Engineer: The target is a PUM-HD domain-containing protein from Aegilops tauschii subsp. strangulata, possibly just one domain of it: KRKPNYNLEKELAVLWEKMRCRDVNKENRSKLVTEALRKMDGKYFEIAGSHVTARVLQTCVKWCSQPERDAVFVALQPHLLHLSRKKYAVFLVKKLIKLATKKQLALFISSLHGHVASLLRHTIGAAG

The starting design is an 86-residue minibinder: RLKKKLKEIKELAKDFKVSEEVQEVVDDFELGVDALEELHDDDDDDDFDDDDDDDLPFGSSSSSELKKVLADFMEILLFILKKLKQ

Structure prediction before any mutation:
């Protein structure tokens, strides 16, 4: 069942190549980005950790509209810290931070706060 | 290294008004760094970790993992603060 993402990765790679073509105009590129994001909808976390598809998503985030970027952030927000520790996903996380609104950064800080506090409870309580 | 990152974070947090929650995260990072100093204070830093002590009933030798996680999270906060300062 996890293997079905293999076909999705192939489809995303095709879209990625098309959106990067020199000949594509801004409107058509936007349509390609929107279609790629739609195919990834509901699966952003699984996709963000994959070598190939993280690059596609990173490219889409760069060229998508703000509502589309907000949707990606909402989907990934609970997982951004875990992704930040992964080799391929950390670049996507940093891109999202660069493009984030002030409210989105506040949500990420709140998640960071909760994770650090939890980490300390496990470490200090266990060591002490 | 962790102390250097923490110092840089604290400097950025002072340069402009950050939220109370950011200050709480900074305080928690400071607690984590202090705890690591207590565990690692003295001796054979060579950390001659023959085994994965990590498989012990936890909490007895997970300081290396704690360092890595804290470093990763500090780097992210630093990146966020640099963005907020812009």
């Amino acid at each position: 069942k996890r293997k079905p993402n293999y076909n999705l990765e192939k489809e995303l790679a095709v879209l990625w190549e098309k959106m990067r073509c020199r000949d594509v105009n801004k409107e058509n590129r936007s349509k390609l980005v929107t279609e790629a994001l739609r195919k990834m909808d509901g699966k952003y976390f699984e996709i963000a950790g994959s070598h190939v598809t993280a690059r596609v998503l990173q490219t889409c985030v760069k060229w998508c509209s703000q509502p589309e970027r907000d949707a990606v952030f909402v989907a990934l927000q609970p997982h951004l810290l875990h992704l930040s520790r992964k080799k391929y996903a950390v670049f996507l996380v940093k891109k999202l931070i660069k493009l984030a609104t002030k409210k989105q950064l506040a949500l990420f800080i709140s998640s960071l706060h909760g994770h650090v506090a939890s980490l300390l409870r496990h470490t200090i309580g266990a060591a002490g | 290294r962790l102390k250097k990152k923490l110092k840089e974070i604290k400097e950025l947090a002072k340069d402009f008004k950050v939220s109370e929650e950011v200050q709480e995260v900074v305080d928690d990072f400071e607690l984590g760094v202090d705890a690591l100093e207590e565990l690692h204070d003295d001796d054979d830093d060579d950390d001659f970790d023959d085994d994965d002590d990590d498989d012990l009933p936890f909490g007895s030798s997970s300081s290396s993992e704690l360092k890595k996680v804290l470093a990763d999270f500090m780097e992210i906060l630093l990146f966020i603060l640099k963005k907020l300062k812009q």

Where do they meet?

Analyst: The binder's second and third helices lie against a mostly helical target surface, where hydrophobic residues such as I109, L112 and L119 sit among the polar R85, K94, H113 and H115. Every structure and binding outcome here is computed, not measured.

Engineer: Tell me whether the binder substitutions A35I and F58M affect binding.

Analyst: They don't appear to: predicted binding is about the same. In helix 2, isoleucine at 35 meets target I124 just as alanine does, while loop position 58 makes no lasting contact with either side chain. The starting sequence remains the working design.

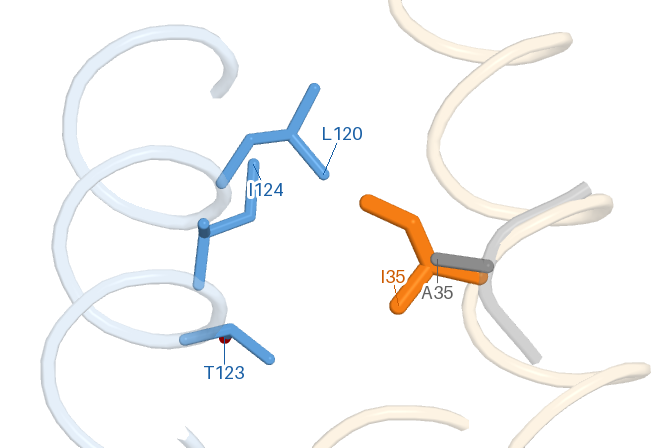
A35I beside target L120, T123 and I124, with the old side chain gray, the new one orange and target residues blue. In every panel, a dashed line is a polar contact in that particular model; the text goes by what most predictions agree on, which may be fewer bonds.

Engineer: Gain, loss or no change from L31K, G32L and V69E?

Analyst: A predicted gain. In helix 2, G32 only grazes target L120, whereas leucine rests against L119, L120 and T123, plausibly filling vacant space. K31 also lies more fully on L120 than L31 does. In helix 3, E69 keeps valine's contacts with target R85 and L119 and adds a hydrogen bond to H115. No substitution can be credited alone, and all three enter the working design.

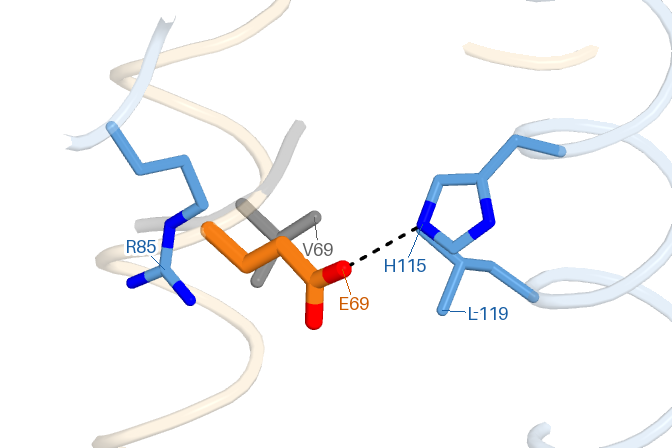
V69E with target R85, H115 and L119.

Engineer: How would you characterise the impact of L32W and F73Y on the bound state?

Analyst: It is strongly destabilised in the prediction. W32 touches the same target residues as leucine. In helix 3, Y73 keeps phenylalanine's contacts with target L81, R85, L112 and H115, adding L119 and a hydrogen bond to H115. Yet binder L66, I76 and I80 each lose a contact, so the extra bulk may disturb the surrounding fit.

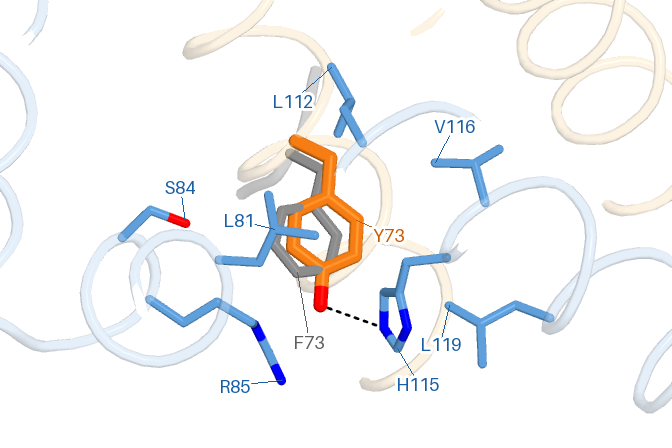
F73Y among target L81, S84, R85, L112, H115, V116 and L119.

Engineer: I'm curious whether E21K, L32A and F73L hold the target more firmly than the working design does.

Analyst: No, less firmly, as modelled. In helix 2, K21 still touches target H113 but loses glutamate's hydrogen bond to it, along with I109 and S110. A32 hardly reaches target L120, and L73 retains only L112. The smaller side chains probably leave hydrophobic surface uncovered.

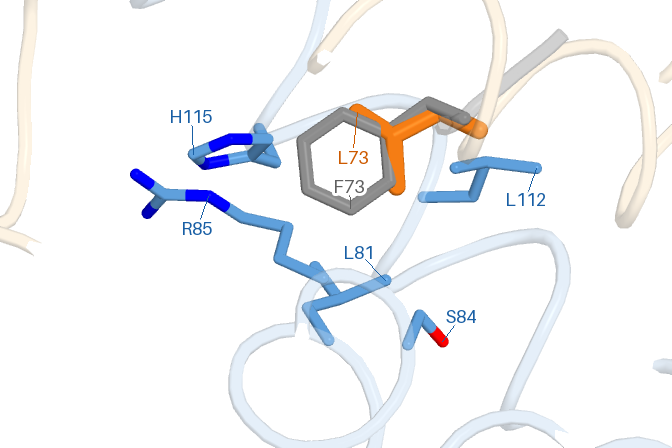
F73L with target L81, S84, R85, L112 and H115.

Engineer: Tell me whether E24D and F29Y, both in helix 2, affect binding.

Analyst: They seem to: predicted binding weakens. D24 stays against target H113 but lacks glutamate's hydrogen bond, perhaps because it is a carbon shorter. Y29 meets target V116 as phenylalanine does, though its hydroxyl may suit that nonpolar neighbour less.

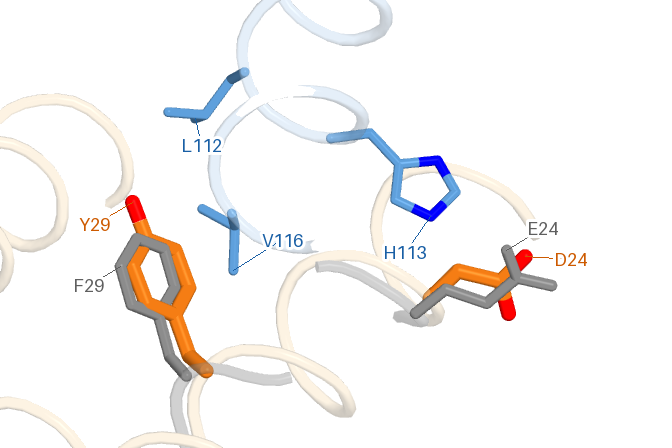
F29Y and E24D near target L112, H113 and V116.

Engineer: Gain, loss or no change from D72V, I76G and F79V in helix 3?

Analyst: A large predicted loss, with no reliable bound arrangement. In the working design, D72 forms a salt bridge with target R85, I76 rests on S84, K94 and F108, and F79 covers K94 and I97. The mutant removes that charge and much of the packing surface, and glycine may also loosen the helix.

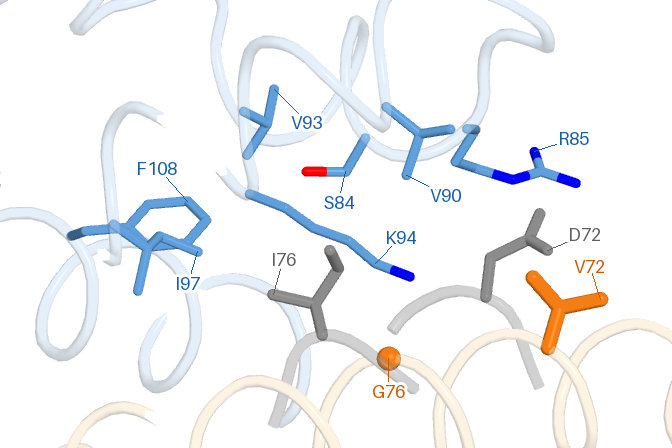
I76G and D72V laid onto the earlier design's pose, with target S84, R85, V90, V93, K94, I97 and F108.

Engineer: What do L32M, E69Y and D72R do to the bound state?

Analyst: It is predicted to be much less stable. M32 loses target T123, and Y69 loses L119 and the H115 hydrogen bond. R72 bonds to the backbone of target R85, but the salt bridge is gone. Removing two acids and placing a positive charge beside that arginine is a likely cost.

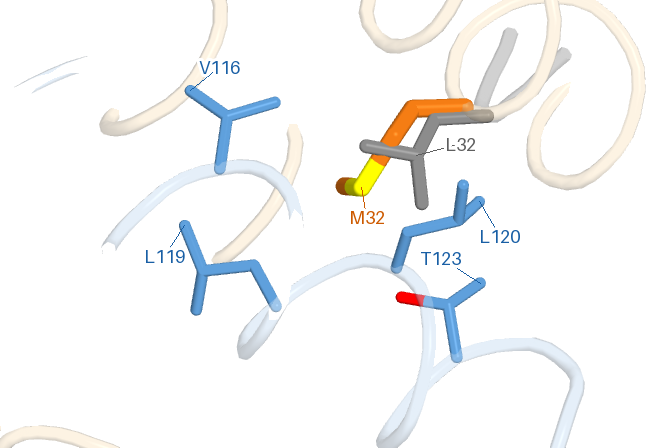
L32M with target V116, L119, L120 and T123.

Engineer: Do E21N, V25Q and K83F leave the target bound more firmly?

Analyst: No, far less firmly by prediction, and the binder's placement becomes uncertain. In the working design, E21 hydrogen-bonds to target H113, and V25 in helix 2 sits on L112 and H113. Near the end of helix 3, K83 lies along target I97, K98 and L105 and bonds to the K98 backbone. Phenylalanine's side chain cannot make that bond, and glutamine brings polarity against a leucine, so either could contribute.

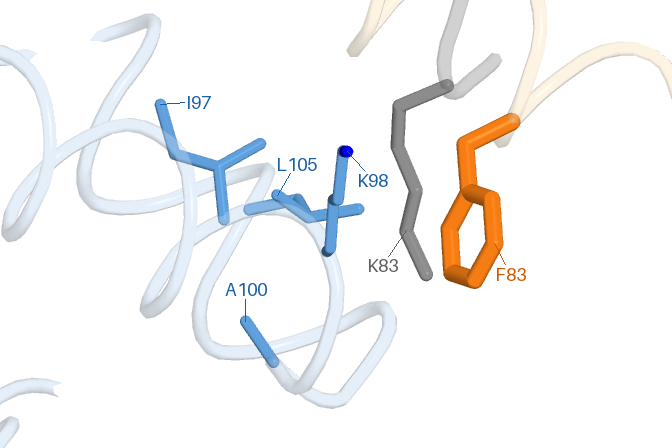
K83F beside target I97, K98, A100 and L105.

Engineer: Tell me whether V22N and V25Y affect binding.

Analyst: They seem to: predicted binding weakens sharply, leaving no trustworthy pose. The original valines in helix 2 cover target I109, L112 and H113. Asparagine is a polar partner for I109, and tyrosine may be too large for the space at 25.

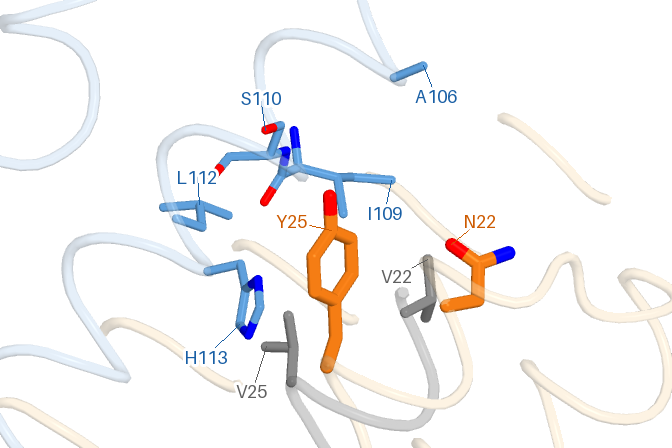
V25Y and V22N with target A106, I109, S110, L112 and H113.

Engineer: Gain, loss or no change from E24A, L32F and E65M?

Analyst: A loss, in the prediction. A24 cannot hydrogen-bond to target H113, although binder D28 now does. F32 keeps leucine's partners, but binder L66 loses target L119 and T123, possibly displaced by the ring. Position 65, in helix 3, only brushes target R85 either way.

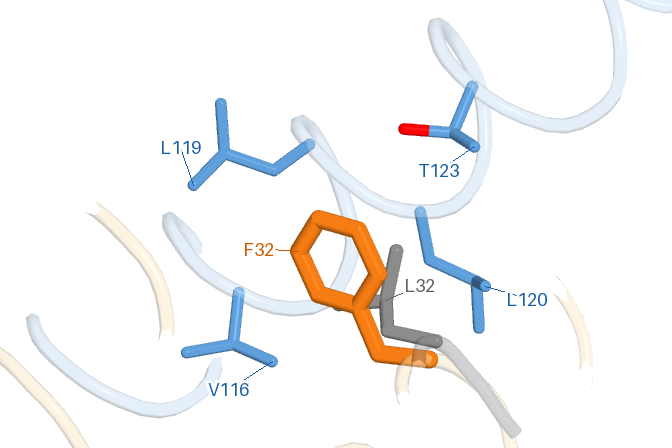
L32F with target V116, L119, L120 and T123.

Engineer: How would you characterise the impact of V22H and E65Q?

Analyst: The modelled bound state is greatly destabilised. H22 still touches target I109, but neighbouring binder E21 loses I109, S110 and its hydrogen bond to H113, which D28 picks up. Q65, like glutamate, scarcely meets target R85. Histidine may crowd this end of helix 2, though the lost charge at 65 could also matter.

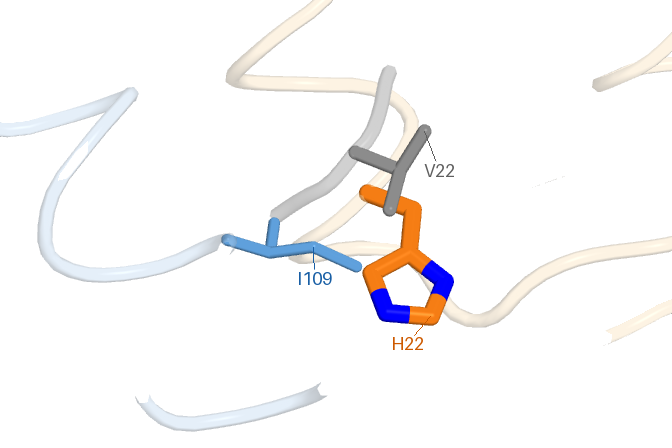
V22H against target I109.

Engineer: I'm curious whether E21H, D72F and L77R give a firmer hold than the working design.

Analyst: No, a much weaker one is predicted, without a dependable pose. The substitutions remove the glutamate that bonds to target H113 and the aspartate paired with R85. They also put a charge where L77, in helix 3, meets target L112, and burying arginine there would probably be costly.

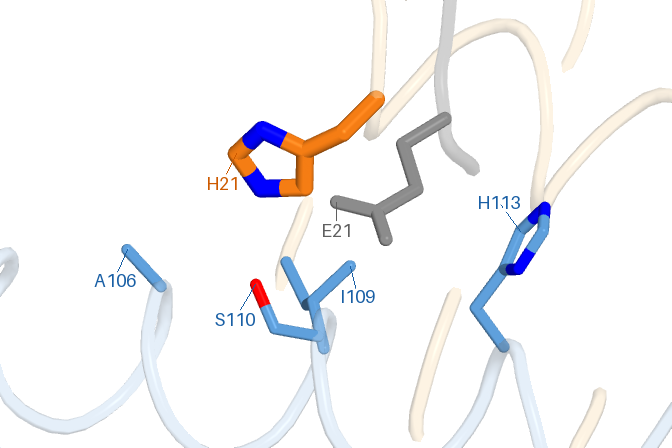
E21H with target A106, I109, S110 and H113.

Engineer: Tell me whether K31R and E69P affect binding.

Analyst: They seem to: computed binding weakens. R31 lies on target L120 as lysine does. P69 keeps target R85 but loses L119 and the H115 hydrogen bond, and binder L66 comes away from L119 and T123. Proline lacks a backbone amide hydrogen, so it may also distort helix 3.

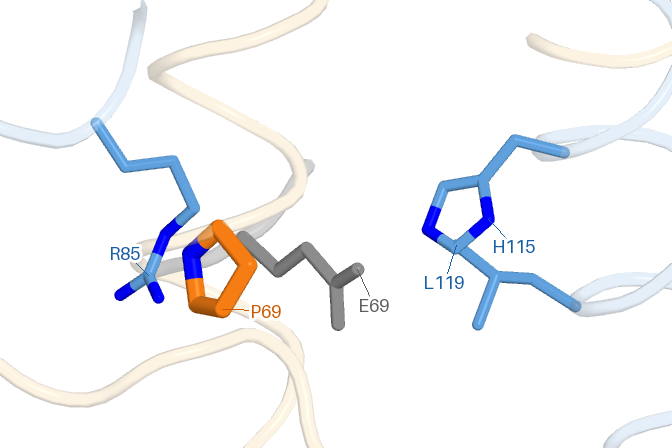
E69P with target R85, H115 and L119.

Engineer: Gain, loss or no change from E75V and I76F?

Analyst: A large loss is predicted. In helix 3, E75 forms a salt bridge with target K94, whereas valine makes no lasting contact. F76, though larger than isoleucine, keeps only target S84 and loses K94 and F108, suggesting that the ring fits this space poorly.

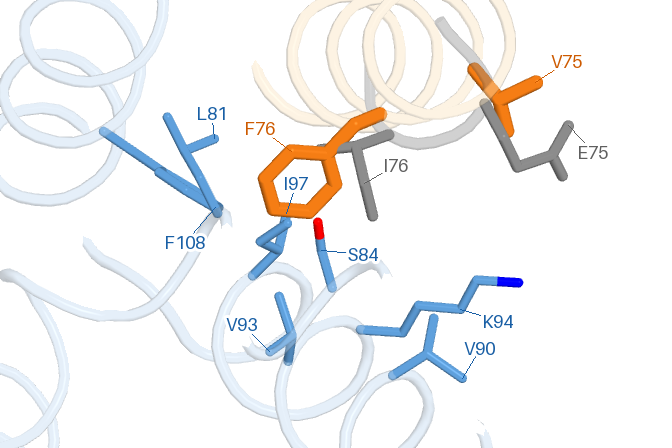
I76F and E75V with target L81, S84, V90, V93, K94, I97 and F108.

Engineer: How do E69D and L77A affect the bound state?

Analyst: It is severely destabilised in the prediction, with no convincing arrangement left. Aspartate keeps the charge at 69 but may fall short of target H115, while alanine offers L112 much less surface than leucine does. Their effects can't be separated.

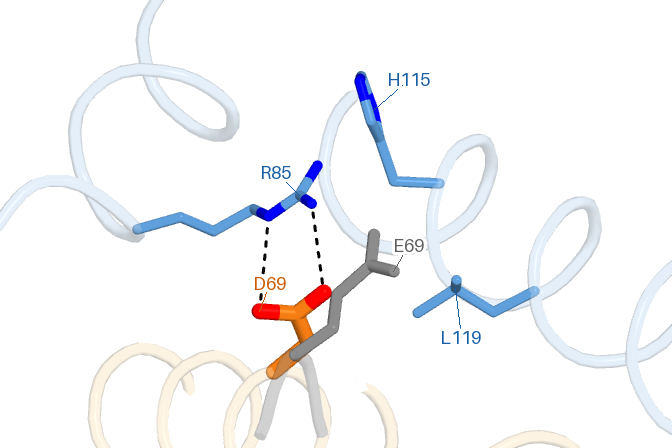
E69D with target R85, H115 and L119.

Engineer: Do V25I and L70T leave the target bound more firmly?

Analyst: Yes, more firmly, as predicted. I25 keeps valine's partners, target L112 and H113, and its extra carbon may fill the space better. In helix 3, L70 only skims target L119, and threonine has no lasting contact. Binder L36 and F73 take up target T123 and L119, respectively, as L66 slips off them. The contacts don't settle which substitution helps, and both join the working design.

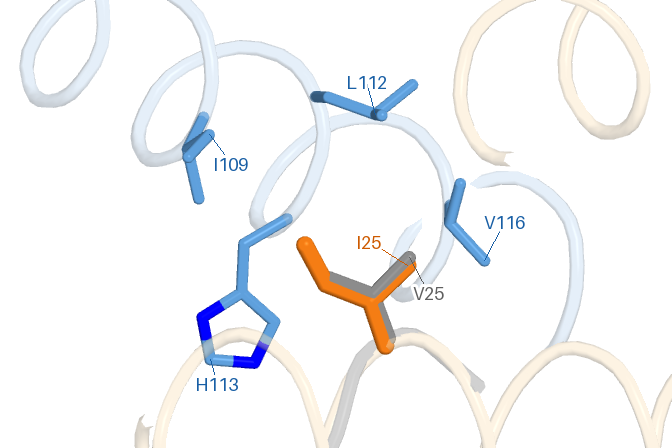
V25I with target I109, L112, H113 and V116.

Engineer: Tell me whether D52L, L66F and E69K affect binding.

Analyst: They seem to: predicted binding falls steeply, and no credible pose emerges. In the working design, loop residue D52 has no lasting target contact, and L66 only grazes target L119 and T123. E69, however, bonds to target H115 beside R85, so reversing its charge is a plausible cause, though it isn't isolated.

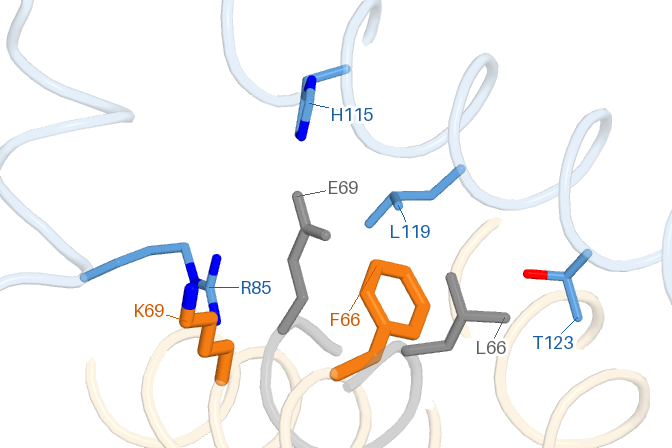
E69K and L66F laid onto the earlier design's pose, with target R85, H115, L119 and T123.

Engineer: Which design comes out best overall?

Analyst: The one carrying V25I, L31K, G32L, V69E and L70T, which has a confidently modelled interface and is predicted to bind better than the start: RLKKKLKEIKELAKDFKVSEEVQEIVDDFEKLVDALEELHDDDDDDDFDDDDDDDLPFGSSSSSELKKETADFMEILLFILKKLKQ

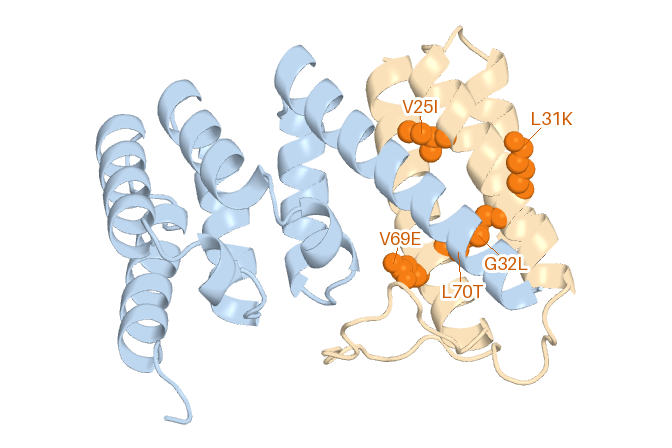
The final complex, with the target pale blue, the binder pale orange and side chains that differ from the start as orange spheres.

Engineer: What does this target want from a binder?

Analyst: The predictions favor closely fitted hydrophobic side chains, though these lessons are inferred from combined substitutions. On binder helix 2, that means valine at 22 against target I109, isoleucine at 25 against L112 and H113, and leucine at 32 against L119, L120 and T123. On helix 3, it means F73, I76, L77 and F79, covering target L81, I97, F108 and L112.

Around them, the predictions favor binder E21 and E24 at target H113, E69 at H115, D72 at R85, E75 at K94, and K83 at the K98 backbone. They argue against positive charge facing target R85, shortened glutamates, polar or charged replacements for the hydrophobic contacts, shrinking the central side chains, and aromatic rings at binder positions 22, 25, 32 or 76.